# A helical minibinder against a Blautia VWA domain-containing protein

The starting design was a 64-residue minibinder that laid two helices against the strands, loops and helices of its target, a VWA domain-containing protein from Blautia. All structures and binding effects described here were predicted by computation, and none was measured in an experiment.

Target sequence, possibly a single domain of the protein: MEKKTTEFVYIIDRSRSMHGKEKEIIERFNHWLTQQKQKKSPFLVTLALCNEECELLYCRMPLKYVKPLDTFTYYTKGYTAYTDRAEEVLDLVCDLMPPAERQEVSLHLITDGLDNSSAEEDRAEFNEKLETLEKKGWKIMKEKEI

Starting binder: MSKEEIMEEYIKLQQKVSKAGFSSDKELFKYKQAFLKAFAKGEDKEVLLEIFQNLRELFEKKKK

Co-folded model of the target and the binder:
């Protein structure tokens, strides 16, 4: 029986609009991480923190190397360009993934709303990309600012 | 060093970089991104080690 690799992709807004939500974001991610580390299934984690730039903290990283977030790793600054940065992360991850049906992907999009720097056409293209991924079996979770 | 040992040392170094207040340093950022992408691509341990050593050397220069 072929084993499925579970991949978690977290794309978290870190722009100034997220100010005041840092503790909640850190606690939610760390709680999730604790729960996953109690399991013995192989997991890969991608974690990207996005404002007008994109910082990968982990890229398809085995769970054992993933550390809890803290205020040194997650902090808020800069402008919101979440849609464009998220699309870049998805393109990267998809390029690195094997094109096999042996993967289960949970995508977690964490932002407080539409960015101020992205054009409406770019947002529409991003939504079409998400729909394509859902049709391929990705579980996409659009989480509110908390 | 194995790939696993290199990754363990990278994680320790990244934590030191962050705690020292260099999380947003653009030069260190480039090496951190290159390391993570190289690891995800399955590059050889020699490639990973070279990137890690460059990152460590750069961080030590910036601390001074």
């Amino acid at each position: 029986m072929e084993k499925k690799t579970t991949e978690f992709v977290y794309i978290i807004d870190r722009s100034r609009s997220m100010h005041g939500k840092e503790k909640e974001i850190i606690e939610r991610f760390n709680h999730w991480l604790t729960q996953q580390k109690q399991k013995k299934s192989p997991f890969l984690v991608t974690l990207a923190l996005c404002n007008e730039e994109c910082e990968l903290l982990y890229c398809r990283m085995p769970l054992k190397y993933v550390k809890p977030l803290d205020t040194f790793t997650y902090y808020t600054k800069g402008y919101t360009a979440y849609t464009d940065r998220a699309e870049e992360v998805l393109d990267l991850v998809c390029d690195l993934m094997p094109p096999a049906e042996r993967q289960e992907v949970s995508l977690h999009l964490i932002t407080d709303g539409l960015d101020n720097s992205s054009a409406e056409e770019d947002r529409a293209e991003f939504n079409e990309k998400l729909e394509t991924l859902e049709k391929k079996g990705w579980k996409i979770m659009k989480e509110k600012e908390i | 060093m194995s790939k696993e040992e290199i990754m363990e040392e990278y994680i320790k170094l990244q934590q030191k970089v962050s705690k020292a207040g260099f999380s947003s340093d653009k030069e260190l950022f480039k090496y951190k991104q290159a390391f993570l992408k190289a690891f995800a691509k399955g590059e050889d341990k020699e490639v990973l080690l070279e990137i890690f050593q460059n990152l460590r050397e750069l961080f030590e220069k910036k601390k001074k």

On the binder's first helix, Met7 lay against target Met61 and Tyr65, Glu8 against Tyr65, and Ile11 against Lys67. Around the turn, binder Ser18, Lys19 and Ser23 gathered at target Phe72, with Ser23 hydrogen-bonding to its backbone.

The second helix followed the target strand from Cys54 to Leu57, presenting Phe29, Gln33 and Leu36, along with Lys32 in a salt bridge to target Glu55. Farther along, binder Phe39 met target Met61 and Pro62, Ala40 sat on target Cys59, and Lys37 and Lys41 reached target Leu92 and Leu96.

## The Met61–Tyr65 patch and the Glu55 strand

Round 1 combined Met7Trp, Ser18Met and Phe29Leu, and predicted affinity fell sharply. Trp7 kept the methionine's partners, added target Tyr58 and hydrogen-bonded to the Tyr65 backbone. However, Met18 shifted from target Phe72 to Thr73, Leu29 lost target Cys54, and binder Ser23 lost its bond to Phe72. The larger residues may have disturbed the seating of the helices.

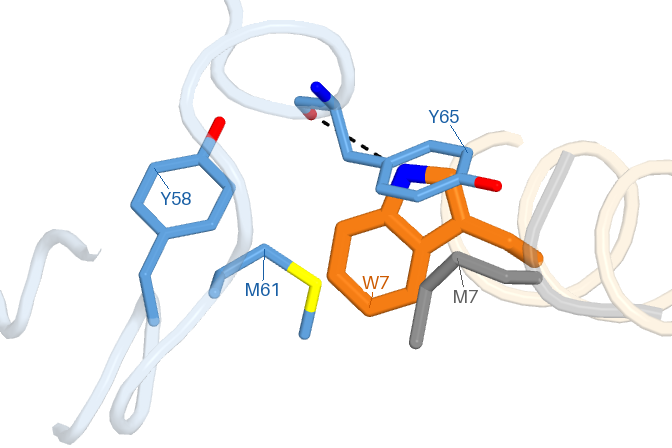
Met7Trp beside target Tyr58, Met61 and Tyr65, with the old side chain gray, the new one orange and target residues blue. These views use one predicted model apiece and draw its polar contacts as dashes; a bond that most other predictions lack is treated as absent in the text.

Round 2 tested Phe29Trp alone, which ranked about level with the starting design, still the incumbent. The larger ring added target Glu53 to Cys54 and Glu55, while binder Ser18 slipped off target Phe72. The extra aromatic surface brought no net benefit.

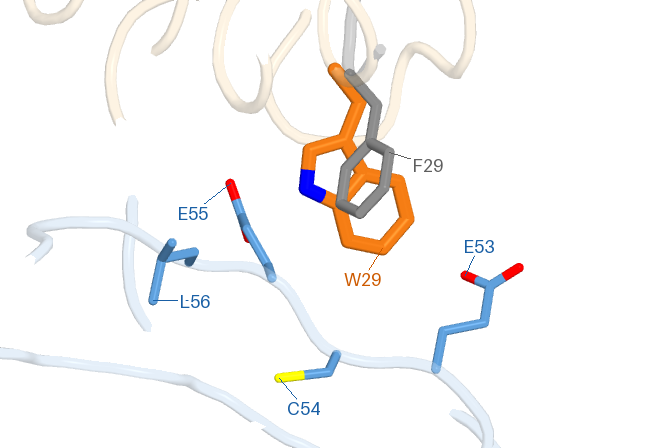
Phe29Trp with target Glu53, Cys54, Glu55 and Leu56.

With Met7Ile, Lys32Pro and Lys37His, round 3 ranked far worse. Ile7 lost target Met61, His37 only grazed target Leu92, and Pro32 gave up the salt bridge to target Glu55. Proline also lacks the backbone NH that supports a helix, so it may have distorted the binder.

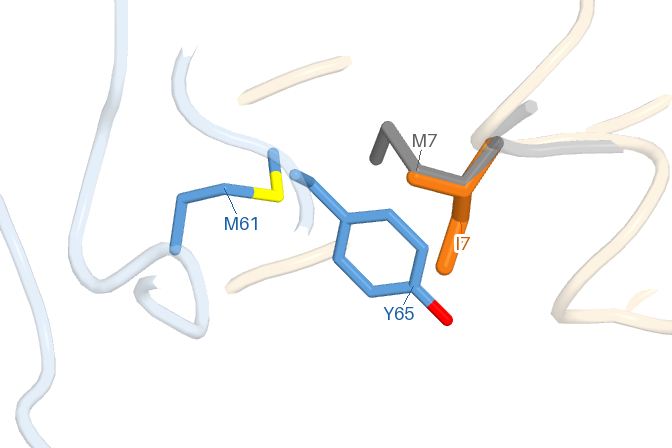
Met7Ile with target Met61 and Tyr65.

Round 4 introduced Glu4Ile, Met7Trp and Phe29Tyr, giving what was expected to be a much weaker binder. Glu4 had only brushed target Tyr65, whereas Met7 and Phe29 had both sat in the interface. The variant could not be placed reliably, so its contacts offered no explanation.

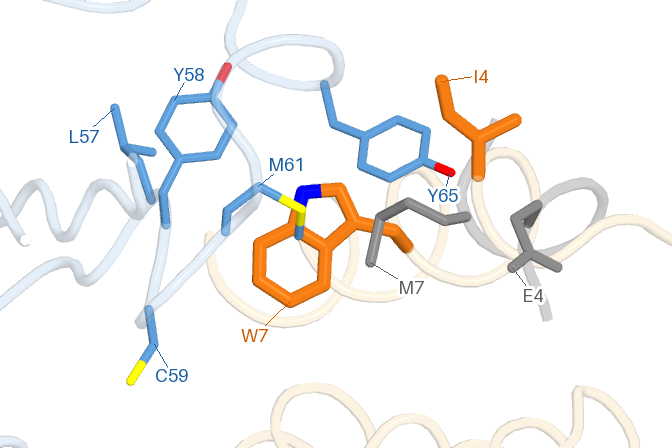
Met7Trp and Glu4Ile with target Tyr58, Met61, Tyr65 and neighbors.

Phe29Ile, Lys37Phe and Phe39Ile followed in round 5, and predicted affinity dropped steeply. Phe37 retained target Leu92, but Ile29 lost steady contact and Ile39 scarcely reached target Met61. The shorter, β-branched isoleucines probably could not fill the space that the rings had occupied.

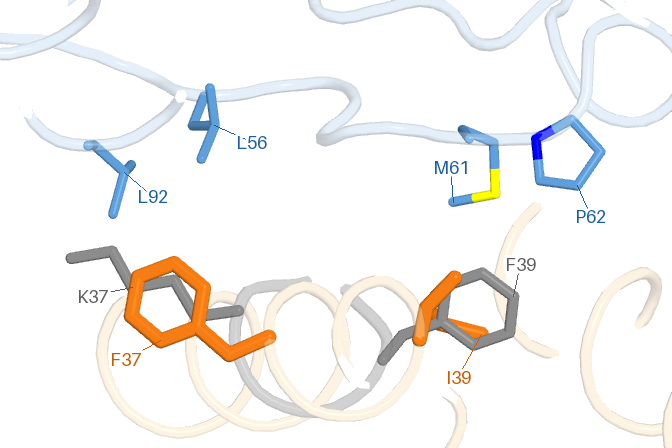
Lys37Phe and Phe39Ile with target Leu56, Met61, Pro62 and Leu92.

## The flanks at Leu96 and Phe72

Round 6 brought Ile11Leu, Phe22Glu and Lys37Val; the design ranked better and became the incumbent. Position 11 moved from target Lys67 to Tyr65, and Val37 touched both target Leu92 and Leu96, where lysine had reached only Leu92. Position 22 made no steady contact before or after. Binder Ser23 switched its hydrogen bond to target Tyr75, and Lys26 and Phe29 picked up target Glu53. Better matching of nonpolar surfaces was a plausible cause, although no mutation was isolated. All three were carried forward.

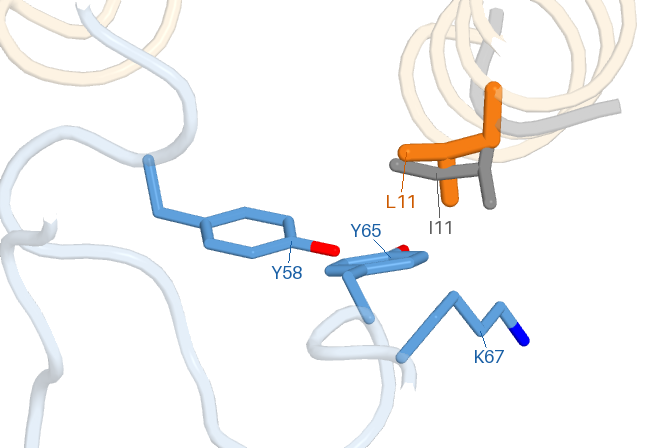
Ile11Leu with target Tyr58, Tyr65 and Lys67.

In round 7, Gln14Ala, Ser18Ala and Ser24Ala left predicted affinity about unchanged and were not kept. Gln14 had made only marginal contact, and Ala18 still met target Phe72. Ala24 gave up hydrogen bonds to target Tyr75 and Lys77, suggesting that these were worth little, as is common where water competes for the same groups.

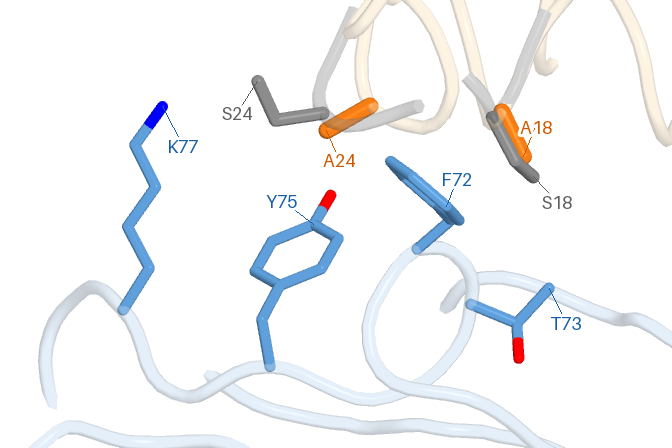
Ser18Ala and Ser24Ala with target Phe72, Thr73, Tyr75 and Lys77.

## The surface from Glu53 to Tyr65

Round 8, with Met7Tyr, Lys32Tyr and Phe39Met, ranked far below the incumbent. It replaced both residues that spanned target Met61 and Tyr65 and removed the charge paired with target Glu55. No dependable pose emerged to show which change mattered.

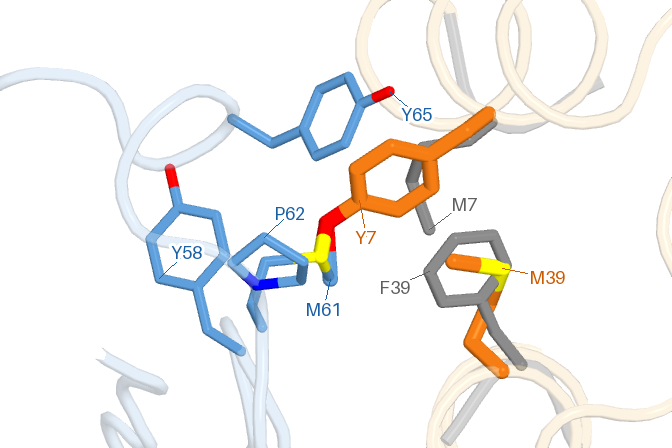
Met7Tyr and Phe39Met with target Tyr58, Met61, Pro62 and Tyr65.

Leu36Ile, Phe39Gln and Ala40Ile made up round 9, in which predicted affinity fell heavily. Leu36 had rested on target Leu56 and Leu57, Phe39 on target Met61 and Tyr65, and Ala40 on target Cys59. The new geometry was uncertain, but β-branching and a polar amide may have suited this largely nonpolar surface poorly.

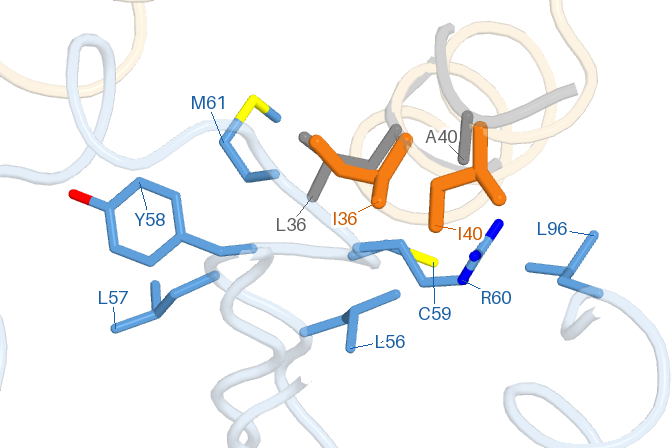
Leu36Ile and Ala40Ile laid onto the incumbent's pose, with target Leu56 through Met61 and Leu96.

Round 10 combined Glu4Ala, Phe29Arg and Leu36Phe and ranked much worse. Position 4 stayed peripheral. Arg29 formed a salt bridge with target Glu53 but came close to the like charge of target Arg14. Phe36 spread onto target Tyr58, Cys59 and Met61, while binder Gln33 lost its packing against target Leu56 and Phe39 lost target Tyr65. Repulsion or crowding could have outweighed the added contacts.

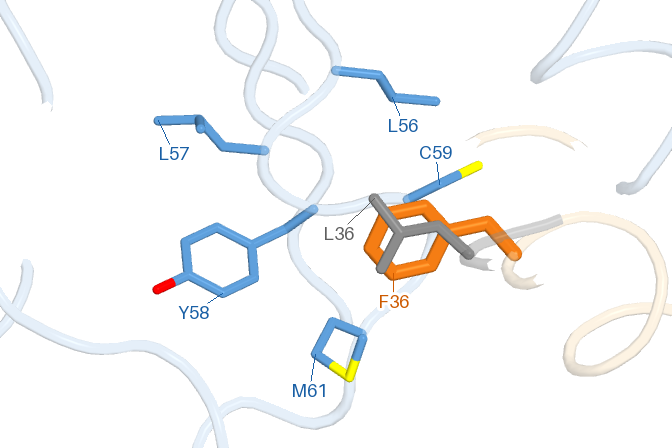
Leu36Phe with target Leu56, Leu57, Tyr58, Cys59 and Met61.

The variant of round 11, carrying Met7Val, Phe29Lys and Ala40Trp, was expected to bind far more weakly. Val7 lost target Met61, and Lys29 exchanged the ring's broad contact for a salt bridge to target Glu53. Trp40 left target Cys59 for Leu44, Arg60 and Leu96, while binder Leu36 lost target Leu57. The bulky indole may have shifted the helix along the strand.

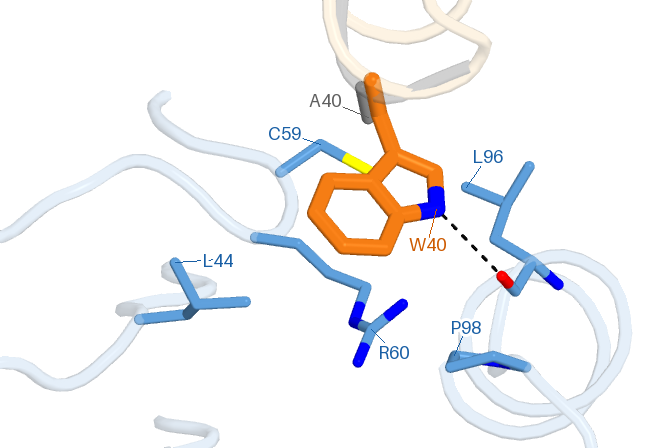
Ala40Trp with target Leu44, Cys59, Arg60, Leu96 and Pro98.

Round 12 tried Glu8Gly, Leu36Ala and Ala40Val, with a large fall in predicted affinity. No trustworthy placement was found. On general grounds, glycine could have loosened the first helix, alanine could have left target Leu56 and Leu57 uncovered, and valine could have crowded target Cys59.

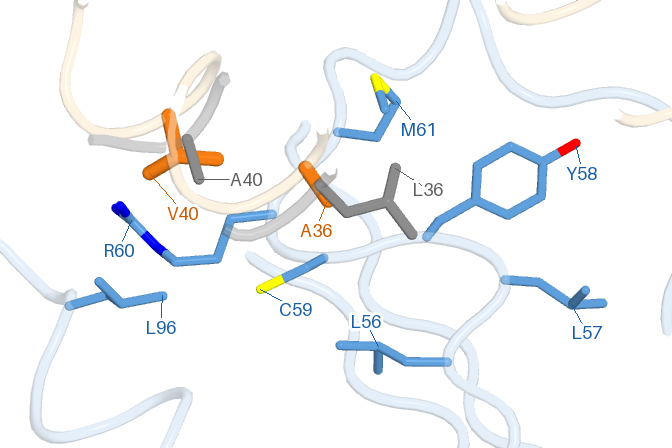
Leu36Ala and Ala40Val laid onto the incumbent's pose, with target Leu56 through Met61 and Leu96.

Gln14Leu, Lys26Arg and Phe29Leu ranked alongside the incumbent in round 13 and were set aside. Leu14 found no steady partner, Arg26 preserved the salt bridge to target Glu53, and Leu29 retained only target Glu55. Leucine thus appeared tolerable at position 29, shifting suspicion for round 1 toward Met7Trp or Ser18Met, although the backgrounds differed.

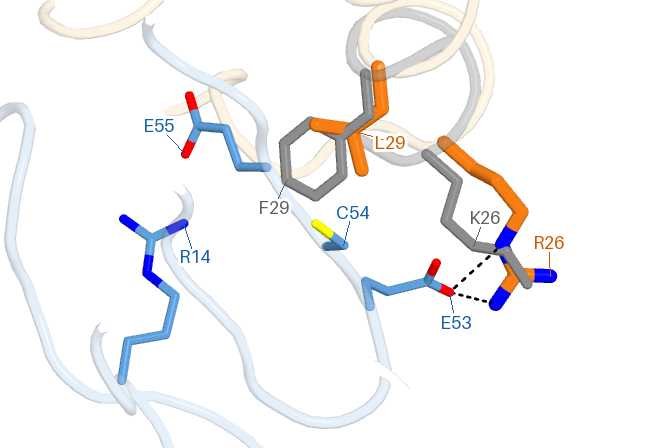
Phe29Leu and Lys26Arg with target Arg14, Glu53, Cys54 and Glu55.

Round 14 made the single mutation Ala40Ser, and predicted affinity held steady. Serine traded contact with target Cys59 for a hydrogen bond to target Arg60. Set beside the isoleucine, tryptophan and valine variants, this suggested that small size mattered more here than polarity. The incumbent kept alanine.

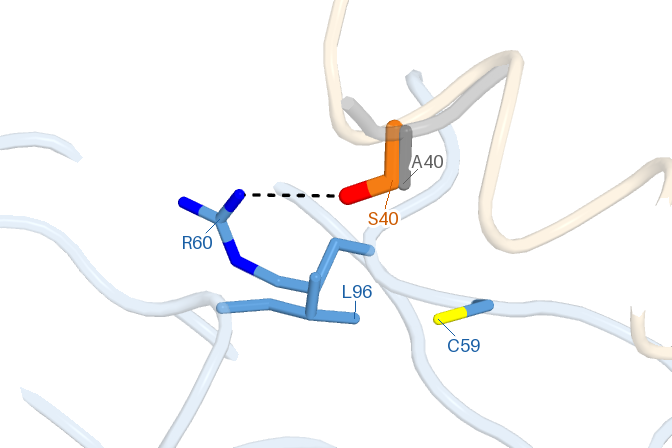
Ala40Ser with target Cys59, Arg60 and Leu96.

## The Tyr75 loop and the interface rim

With Asp25Lys in round 15, predicted affinity rose, and the variant became the incumbent. Aspartate had made no steady contact, whereas lysine lay against target Tyr75. Binder Glu22 now hydrogen-bonded to that tyrosine and rested against both it and target Lys77, although Ser23 and Ser24 lost hydrogen bonds to this loop and Phe29 lost target Cys54. Lysine's long methylene chain probably suited the aromatic ring, and its charge may have helped position Glu22 one helical turn away.

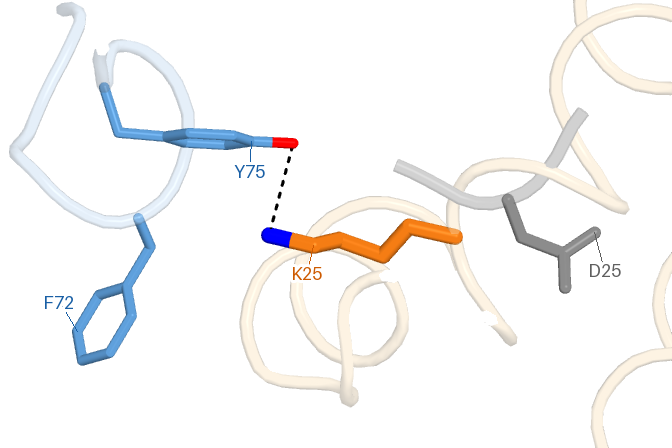
Asp25Lys with target Phe72 and Tyr75.

Glu8Leu, in round 16, ranked about the same as the new incumbent and was not adopted. Both side chains leaned on target Tyr65, so glutamate's aliphatic portion apparently served as well as leucine.

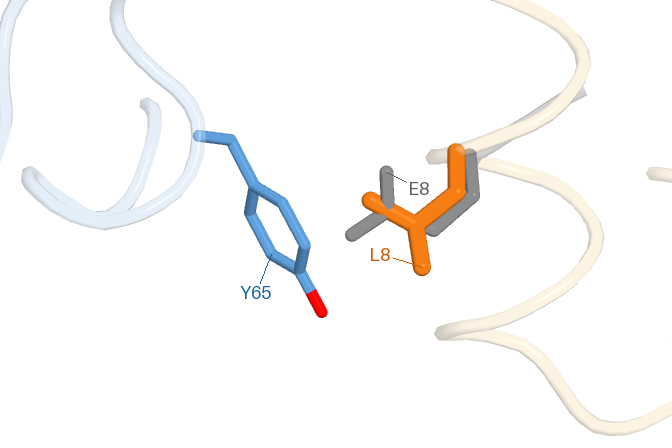
Glu8Leu with target Tyr65.

Round 17 introduced Gln14Tyr, which was expected to give a weaker binder. Glutamine had skimmed target Glu55, Leu57 and Thr73, while tyrosine settled against Leu57 and Thr73. The closer contact did not explain the loss.

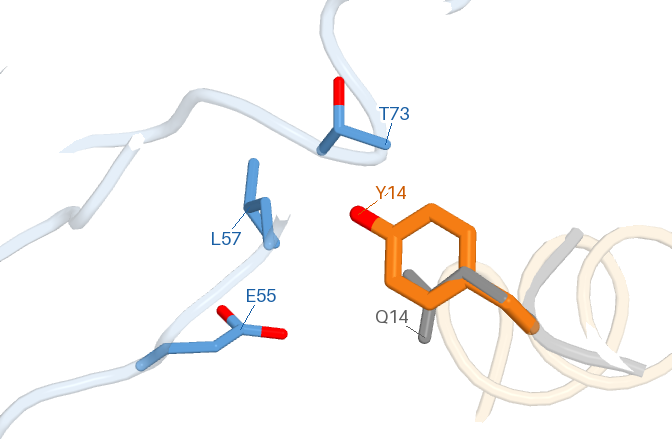
Gln14Tyr with target Glu55, Leu57 and Thr73.

In round 18, Phe29Tyr made no appreciable difference to the ranking. Tyrosine kept target Glu53 and Glu55, regained Cys54 and hydrogen-bonded to target Arg14. The cost of stripping water from its hydroxyl may have offset that bond, and phenylalanine stayed.

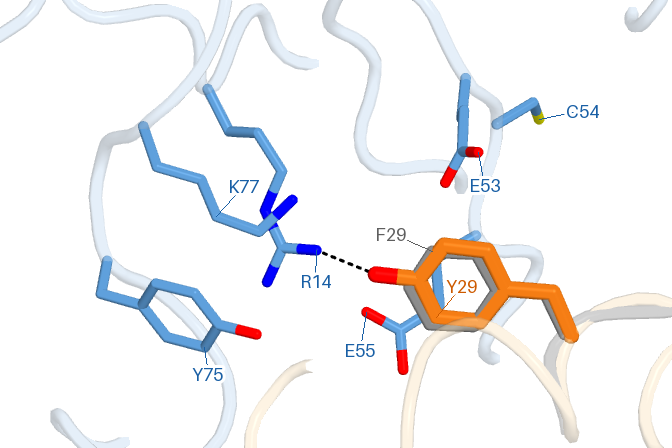
Phe29Tyr with target Arg14, Glu53, Cys54, Glu55, Tyr75 and Lys77.

## The interface as a whole

The best design was that of round 15, carrying Ile11Leu, Phe22Glu, Asp25Lys and Lys37Val. It ranked better than the start, and its interface was predicted with confidence.

Final binder: MSKEEIMEEYLKLQQKVSKAGESSKKELFKYKQAFLVAFAKGEDKEVLLEIFQNLRELFEKKKK

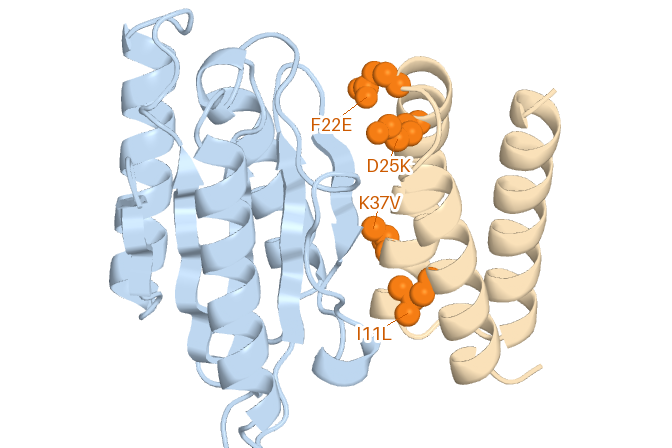
The final complex, with the target pale blue, the binder pale orange and side chains that differ from the start as orange spheres.

The predictions favored a nonpolar center: binder Met7 and Phe39 on target Met61 and Tyr65, Leu36 on target Leu56 and Leu57, and a small residue, alanine or serine, at position 40. Binder Lys26 and Lys32 complemented the target's acidic Glu52, Glu53 and Glu55. Every variant that replaced Met7, Lys32, Leu36 or Phe39, or put valine or something larger at 40, ranked far worse, though always with other mutations present. Position 29 accepted phenylalanine, tyrosine, tryptophan and apparently leucine, while isoleucine and positive charges there appeared only in poorly ranked combinations.

At the flanks, the predictions favored binder Lys25 against target Tyr75, the only gain traced to one mutation. As a group, they also favored Leu11 on target Tyr65, Val37 on target Leu92 and Leu96, and Glu22 near the Tyr75 loop. They disfavored tyrosine at binder position 14 and combinations that put proline or glycine into a helix, and they gave no reward for bulk that merely touched more of the target.